Target sequence, a bacterial HicA family toxin from a type II toxin-antitoxin system: MGDEYLLARMMRSKAGWGQADLERLYLSFGFDKREGGKHSVYVHPADPRQLRATVARHTSLPTGYVQTAIRLIRLLKEIQSESDP

Starting binder sequence, a 120-residue nanobody: QWQLVESGGGLVQAGGSLRLSCTASGFTISNDIMGWYRQTAGNEREWVALIYVRGRTLYADSVKGRFTISRDNAKNTVYLQMNSLKPEDTAVYYCTAARRIGRYRYKKYWGQGTPVTVSS

Computed backbone of the complex, before any changes:
Amino acid sequence: MGDEYLLARMMRSKAGWGQADLERLYLSFGFDKREGGKHSVYVHPADPRQLRATVARHTSLPTGYVQTAIRLIRLLKEIQSESDP
Amino acid sequence: QWQLVESGGGLVQAGGSLRLSCTASGFTISNDIMGWYRQTAGNEREWVALIYVRGRTLYADSVKGRFTISRDNAKNTVYLQMNSLKPEDTAVYYCTAARRIGRYRYKKYWGQGTPVTVSS
Repeated sequence: MGDEYLLARMMRSKAGWGQADLERLYLSFGFDKREGGKHSVYVHPADPRQLRATVARHTSLPTGYVQTAIRLIRLLKEIQSESDP
Repeated sequence: QWQLVESGGGLVQAGGSLRLSCTASGFTISNDIMGWYRQTAGNEREWVALIYVRGRTLYADSVKGRFTISRDNAKNTVYLQMNSLKPEDTAVYYCTAARRIGRYRYKKYWGQGTPVTVSS
């Protein structure tokens, strides 16, 4: 079941997170991981067009990566709240 | 055992049409999100179309307006009608089912693929 605690921590402070943290978050919310070059790609089966992110393989990331993850998980929750996706 | 089996692929001239079918056996698709992906040699699988349990559809920009996904739950089958085909549509096409197994989790199943070649 999604890691709501990690999500809340990232919403409180968007700095200091790396690729491994975002991977843990994405996988906990049911995203599938794919490897690509210098980046990892995370795609959710419920909406492969909109629920897609590319994350650089660094131990500390610009806050935009965290902002993207928060936005995608909010969108996932909106999709899941419909009677069916 | 369960399977997704695609059919309807082949060789077609640019501007032509093909209809792909995908039939599930060993399970019913009525509660699954169904979809189509495609893959060219040396590249990652590319999402093409998705149809939700209640019939809402979603398309990649590159195929919107030319491809139509539909489902017939009574026949346990999903279709991809491909019109106005271009050489860029040449790929192996894979049927998928995504079954909800948790609050946010889906298990994805893949067919074996059906090749489509669009000649110019």

The site centers on the target's His44–Arg49 loop, the helical stretch from Leu76 to Ser83, and the tail that follows. The nanobody meets it with its three binding loops (CDR1, CDR2 and CDR3) and some framework residues. Numbering runs sequentially along each chain, without an antibody scheme. All structures and outcomes here are computed predictions, plausible but unverified by experiment. Each mutant is made from the running best, initially the starting binder, and compared with it.

Problem: Binder Tyr104, in CDR3, rests against target Gly2, Phe29, Leu76 and Lys77, and its backbone hydrogen-bonds to His44. Does p.Tyr104Ser weaken or strengthen the binder's grip?

Solution: It greatly weakens the predicted grip. The mutant cannot be placed reliably on the target, probably because serine is too small to cover this largely nonpolar patch.

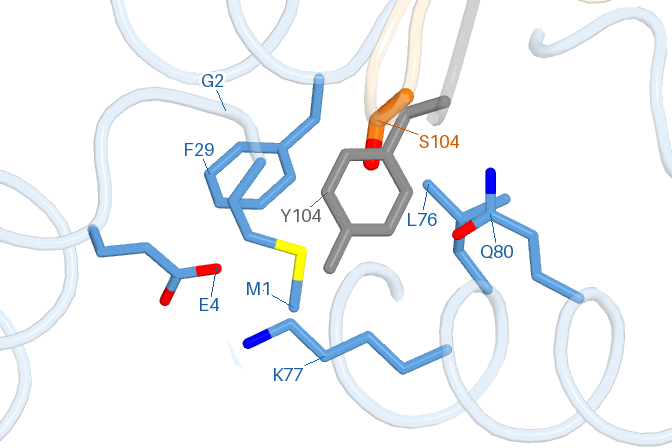
The p.Tyr104Ser edit, with the old side chain gray, the new one orange, and target residues including Phe29, Leu76 and Lys77 blue. Throughout, dashed lines are the polar contacts of just the one model drawn; some don't hold up in repeat predictions, and the text doesn't count them.

Problem: Binder Tyr52, in CDR2, touches target Ala46 and Pro85 and hydrogen-bonds to the Ala46 backbone. Will the target be bound less tightly after p.Tyr52Trp?

Solution: No, about equally tightly in the prediction. Trp52 keeps the hydrogen bond and leans on target Ile79, suggesting that another aromatic hydrogen-bond donor can serve here. The edit is not kept.

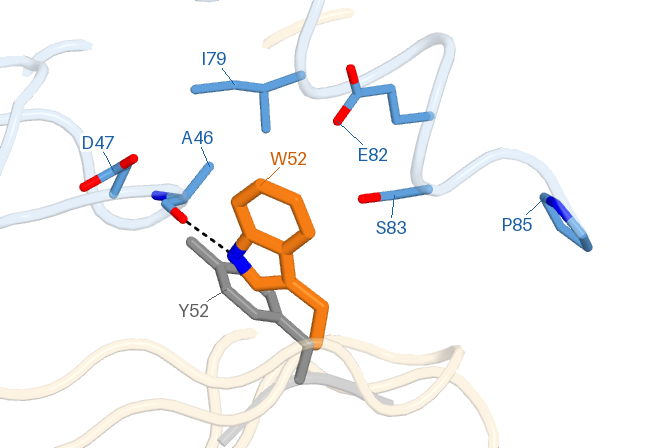
The p.Tyr52Trp edit near target Ala46, Ile79 and Pro85.

Problem: Does p.Tyr104Val, replacing the binder ring that lies against target Phe29 and Leu76, strengthen the binder's hold?

Solution: No, predicted binding gets much weaker. No dependable arrangement emerges. Nonpolar character alone seems insufficient, since valine, like serine, lacks the ring's reach and broad face.

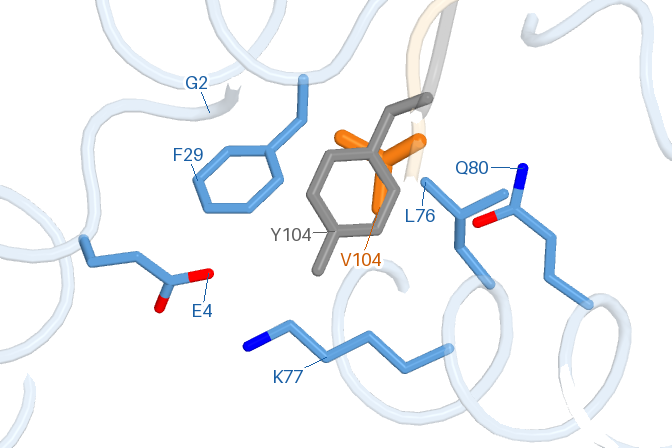
The p.Tyr104Val edit near target Phe29, Leu76 and Lys77.

Problem: Binder Leu50, in CDR2, sits against target Pro48. Does p.Leu50Val weaken or strengthen the grip?

Solution: It weakens the modelled grip. Val50 still touches Pro48, so the contacts do not explain the loss, though a shorter side chain may fit less snugly.

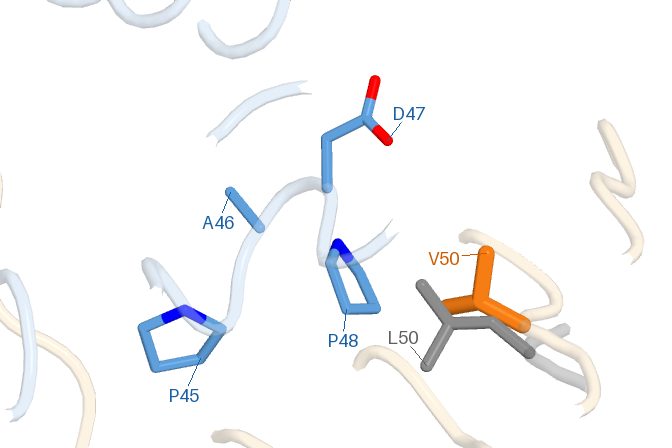
The p.Leu50Val edit beside target Pro45 through Pro48.

Problem: Binder Arg103, in CDR3, only grazes target Met1 and Gln80. Will the target be bound less tightly after p.Arg103Gly?

Solution: No, predicted binding is about the same. Gly103 brushes Gln80, and binder Arg54 gains a hydrogen bond to the target's Glu82 backbone. The Arg103 side chain appears to contribute little, but the running best is unchanged.

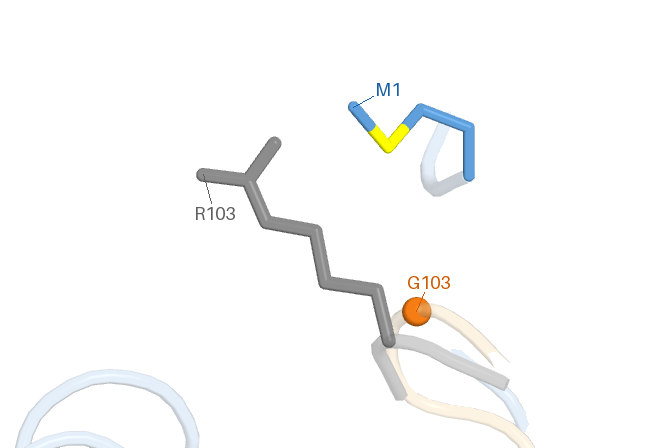
The p.Arg103Gly edit near target Met1.

Problem: Binder Tyr106, in CDR3, lies along target His44, Pro45 and Ala46 and hydrogen-bonds to Gln80. Does p.Tyr106Asp strengthen the hold?

Solution: No, computed binding gets far weaker. The binder has no convincing placement, probably because a short, charged aspartate cannot bridge the target's loop and helix as tyrosine does.

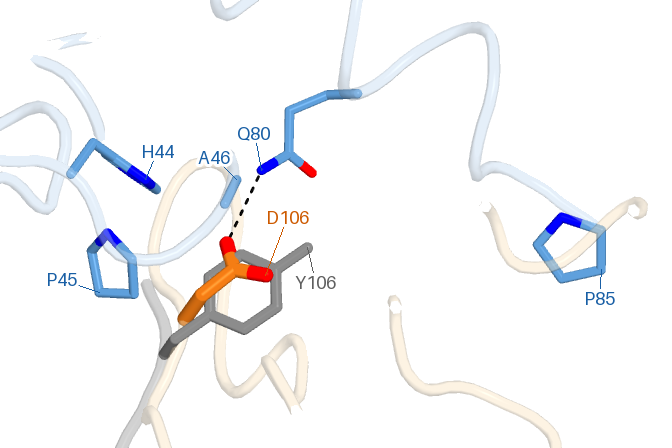
The p.Tyr106Asp edit near target His44, Pro45, Ala46 and Gln80.

Problem: Binder Leu58, in CDR2, makes only glancing contact with target Asp47 and Arg49. Does p.Leu58Ile weaken or strengthen the grip?

Solution: It strengthens the predicted grip, and this mutant becomes the running best. Ile58 settles against Arg49. Branching closer to the backbone may present its nonpolar surface better to that arginine's long side chain.

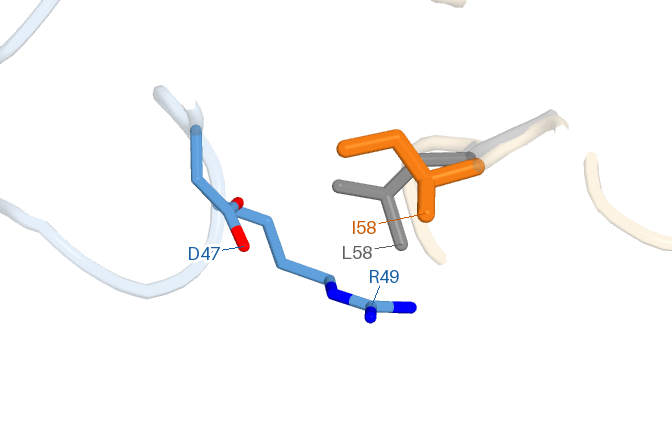
The p.Leu58Ile edit beside target Asp47 and Arg49.

Problem: Binder Arg56, in CDR2, forms a salt bridge with target Glu82 in the starting design, but in the running best it sits near the similarly charged target Arg49. Will the target be bound less tightly after p.Arg56Glu?

Solution: Yes, it is predicted to be bound less tightly. Glu56 finds no lasting target contact. Reversing the charge should relieve repulsion from Arg49, but may leave an unpartnered acid near the target's acidic tail.

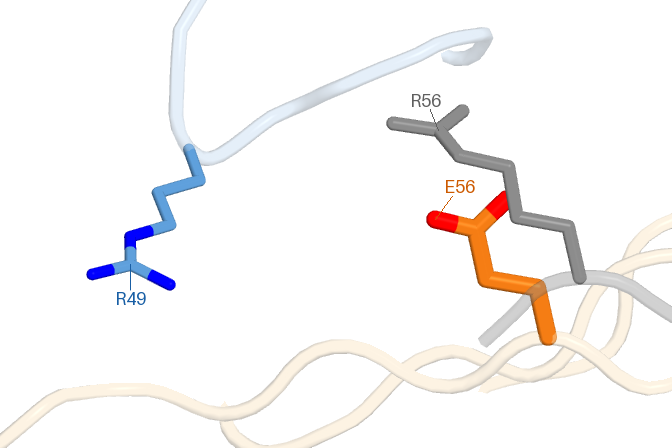
The p.Arg56Glu edit near target Arg49.

Problem: Binder Tyr106 still links the target's His44–Ala46 stretch to Gln80. Does p.Tyr106Glu strengthen the hold?

Solution: No, predicted binding gets much weaker. As with aspartate, the complex cannot be modelled with confidence, suggesting that a longer acid is still no substitute for tyrosine.

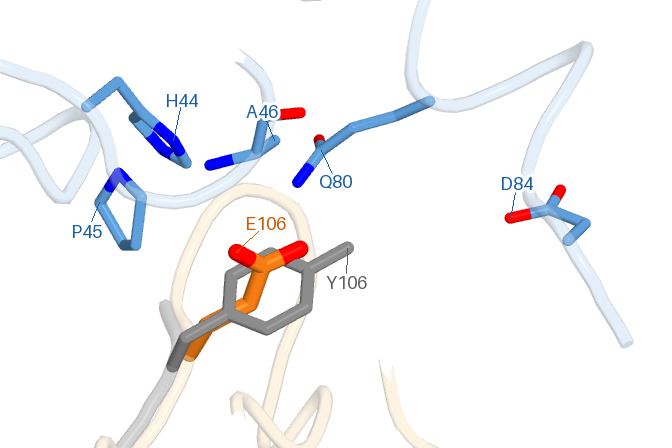
The p.Tyr106Glu edit near target His44, Pro45, Gln80 and Asp84.

Problem: Does p.Arg56Asn, removing the binder's positive charge beside target Arg49, weaken or strengthen the grip?

Solution: It strengthens the computed grip and joins p.Leu58Ile in the running best. Asn56 hydrogen-bonds to target Ser83. Binder Ile33 gains contact with target Asp84, and binder Tyr52 with Ile79 and Ser83, although binder Arg100 loses its hydrogen bond to Gln80. A neutral amide plausibly suits a spot between target charges of both signs.

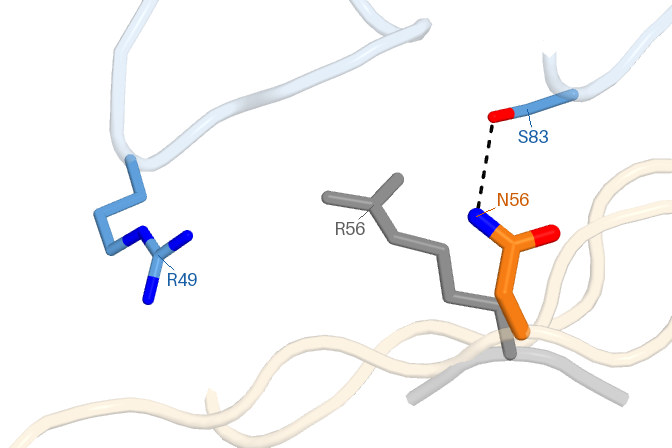
The p.Arg56Asn edit near target Arg49 and Ser83.

Problem: Binder Arg54, in CDR2, lies against target Glu82, Ser83 and Pro85. It hydrogen-bonds to the Glu82 backbone, and its own backbone pairs with that of Ser83. Will the target be bound less tightly after p.Arg54Phe?

Solution: Yes, far less tightly in the prediction. No trustworthy complex results. A rigid, nonpolar ring probably cannot replace a flexible hydrogen-bond donor along this polar segment.

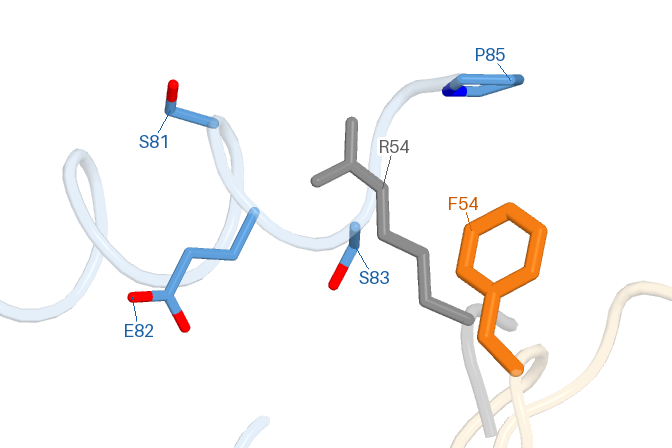
The p.Arg54Phe edit near target Glu82, Ser83 and Pro85.

Problem: Binder Ile58 now rests on target Asp47 and Arg49. Does p.Ile58Asn strengthen the hold?

Solution: No, modelled binding gets weaker. Asn58 hydrogen-bonds to Asp47, and binder Asp61 gains a salt bridge with Arg49, but binder Ile33, Arg54 and Arg100 lose contacts with the target's tail. The new polar bonds apparently do not repay those losses and isoleucine's close fit.

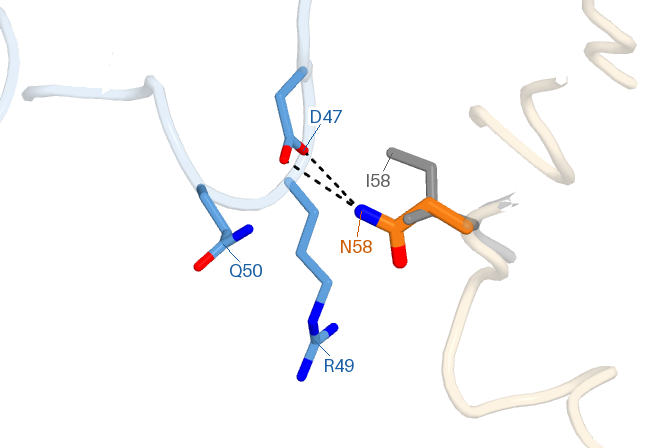
The p.Ile58Asn edit near target Asp47, Arg49 and Gln50.

Problem: Binder Tyr106 now touches target Asp84 as well as His44, Pro45 and Ala46, and hydrogen-bonds to Gln80 and Asp84. Does p.Tyr106Phe weaken or strengthen the grip?

Solution: It greatly weakens the predicted grip. Phe106 stays against His44–Ala46 but loses the hydrogen bonds and the Asp84 contact. Binder Tyr52 also parts from target Ile79, and binder Arg54 from Ser83. Only the hydroxyl is removed, so it likely helps secure the target's helix and tail.

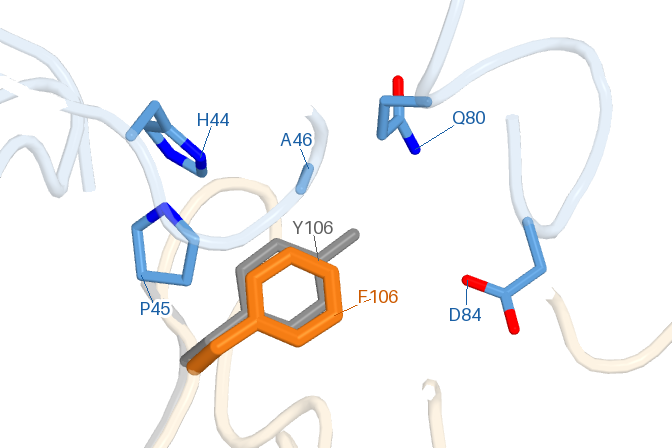
The p.Tyr106Phe edit near target Pro45, Gln80 and Asp84.

Problem: Binder Tyr52 hydrogen-bonds to the target's Ala46 backbone and nestles against Ala46, Ile79 and Ser83. Will the target be bound less tightly after p.Tyr52Asp?

Solution: Yes, predicted binding is much weaker, with no reliable placement. Aspartate lacks the ring and hydrogen-bond donor shared by tyrosine and tryptophan, which may explain the difference.

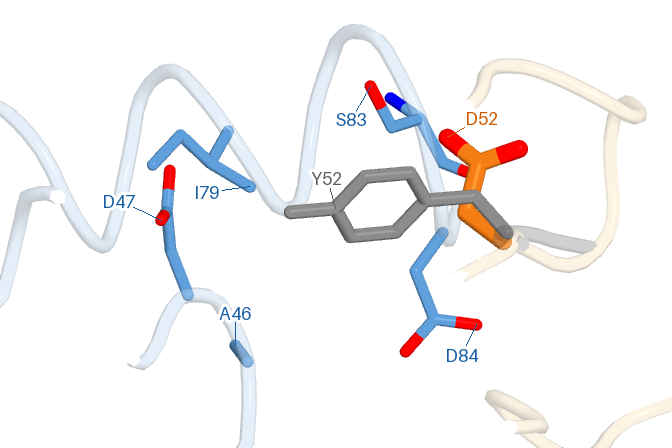
The p.Tyr52Asp mutant laid onto the running best's pose, near target Ala46, Ile79 and Ser83.

Problem: Binder Arg103 now hydrogen-bonds through its backbone to target Gln80. Does p.Arg103Pro strengthen the hold?

Solution: No, computed binding gets weaker. Pro103 keeps that bond, but binder Ile33 loses target Ala46 and Asp84, and binder Tyr52 loses Ile79. Since glycine is tolerated in the starting design, proline's rigidity is a likelier cause than the missing arginine.

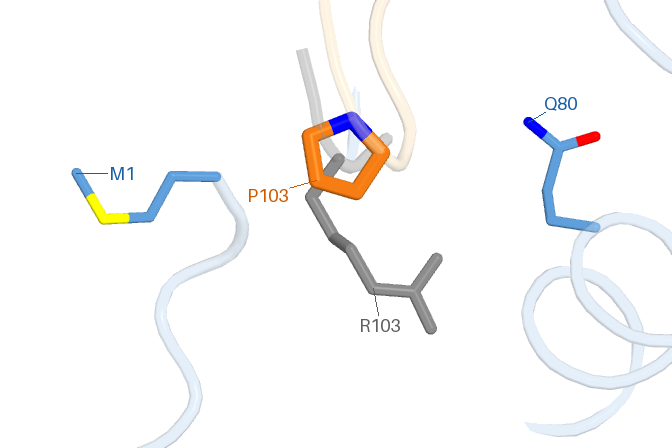
The p.Arg103Pro edit near target Met1 and Gln80.

Problem: Binder Ala98, in CDR3, scarcely reaches target Pro45. Does p.Ala98Tyr weaken or strengthen the grip?

Solution: It sharply weakens the modelled grip. Tyr98 presses on Pro45, binder Tyr52 gains a hydrogen bond to that proline's backbone, and binder Ile58 meets target Pro48. However, binder Ile33 loses Ala46 and Asp84, and Tyr52 loses Ile79. The added bulk probably shifts the binder out of its better fit.

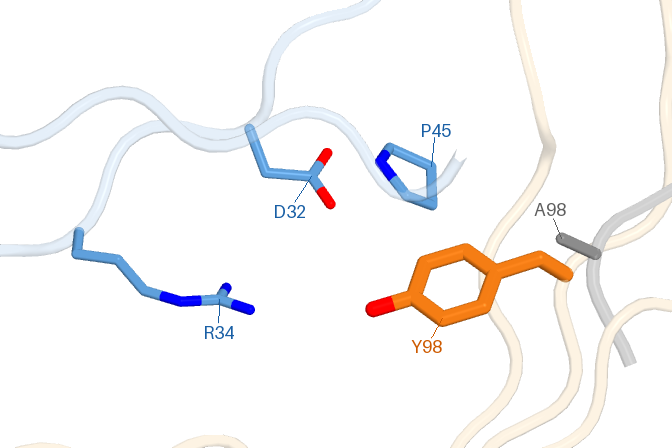
The p.Ala98Tyr edit near target Asp32, Arg34 and Pro45.

Problem: Binder Lys108, in CDR3, touches target Pro45 and sits near target Arg34, another positive charge. Will the target be bound less tightly after p.Lys108Leu?

Solution: No, about equally tightly by prediction. Leu108 has no consistent target contact, and binder Tyr52 no longer rests against Ala46. Reduced repulsion may offset the lost contacts. The edit is not kept.

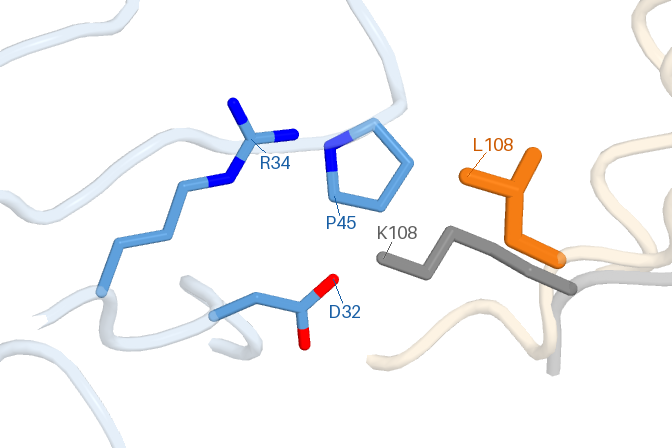
The p.Lys108Leu edit near target Asp32, Arg34 and Pro45.

The overall best carries p.Arg56Asn + p.Leu58Ile, has a confidently modelled interface, and is predicted to bind far better than the starting binder.

Final sequence: QWQLVESGGGLVQAGGSLRLSCTASGFTISNDIMGWYRQTAGNEREWVALIYVRGNTIYADSVKGRFTISRDNAKNTVYLQMNSLKPEDTAVYYCTAARRIGRYRYKKYWGQGTPVTVSS

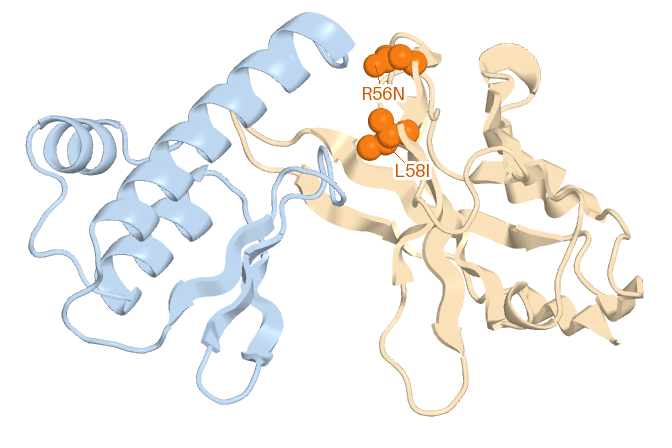
The whole final complex, with the target pale blue, the binder pale orange, and the side chains changed by p.Arg56Asn + p.Leu58Ile as orange spheres.

Against this target, the predictions favor a binder that holds the His44–Arg49 loop together with the last helix and tail. Aromatic binder residues appear to carry the interface: Tyr104 covers the target's Phe29 and Leu76 patch, Tyr106 needs its hydroxyl to reach target Gln80 and Asp84, and position 52 accepts tyrosine or tryptophan beside target Ala46. Around them, the predictions favor arginine at 54 along the target's Glu82–Pro85 segment, neutral asparagine at 56 by Ser83, leucine at 50 on Pro48, and isoleucine at 58 against Arg49. Binder positions 103 and 108 seem more forgiving.

The predictions disfavor replacing those aromatic residues with small or acidic ones, shortening 50, placing phenylalanine at 54 or 106, charging 56, making 58 polar, enlarging 98 to tyrosine, or stiffening 103 with proline.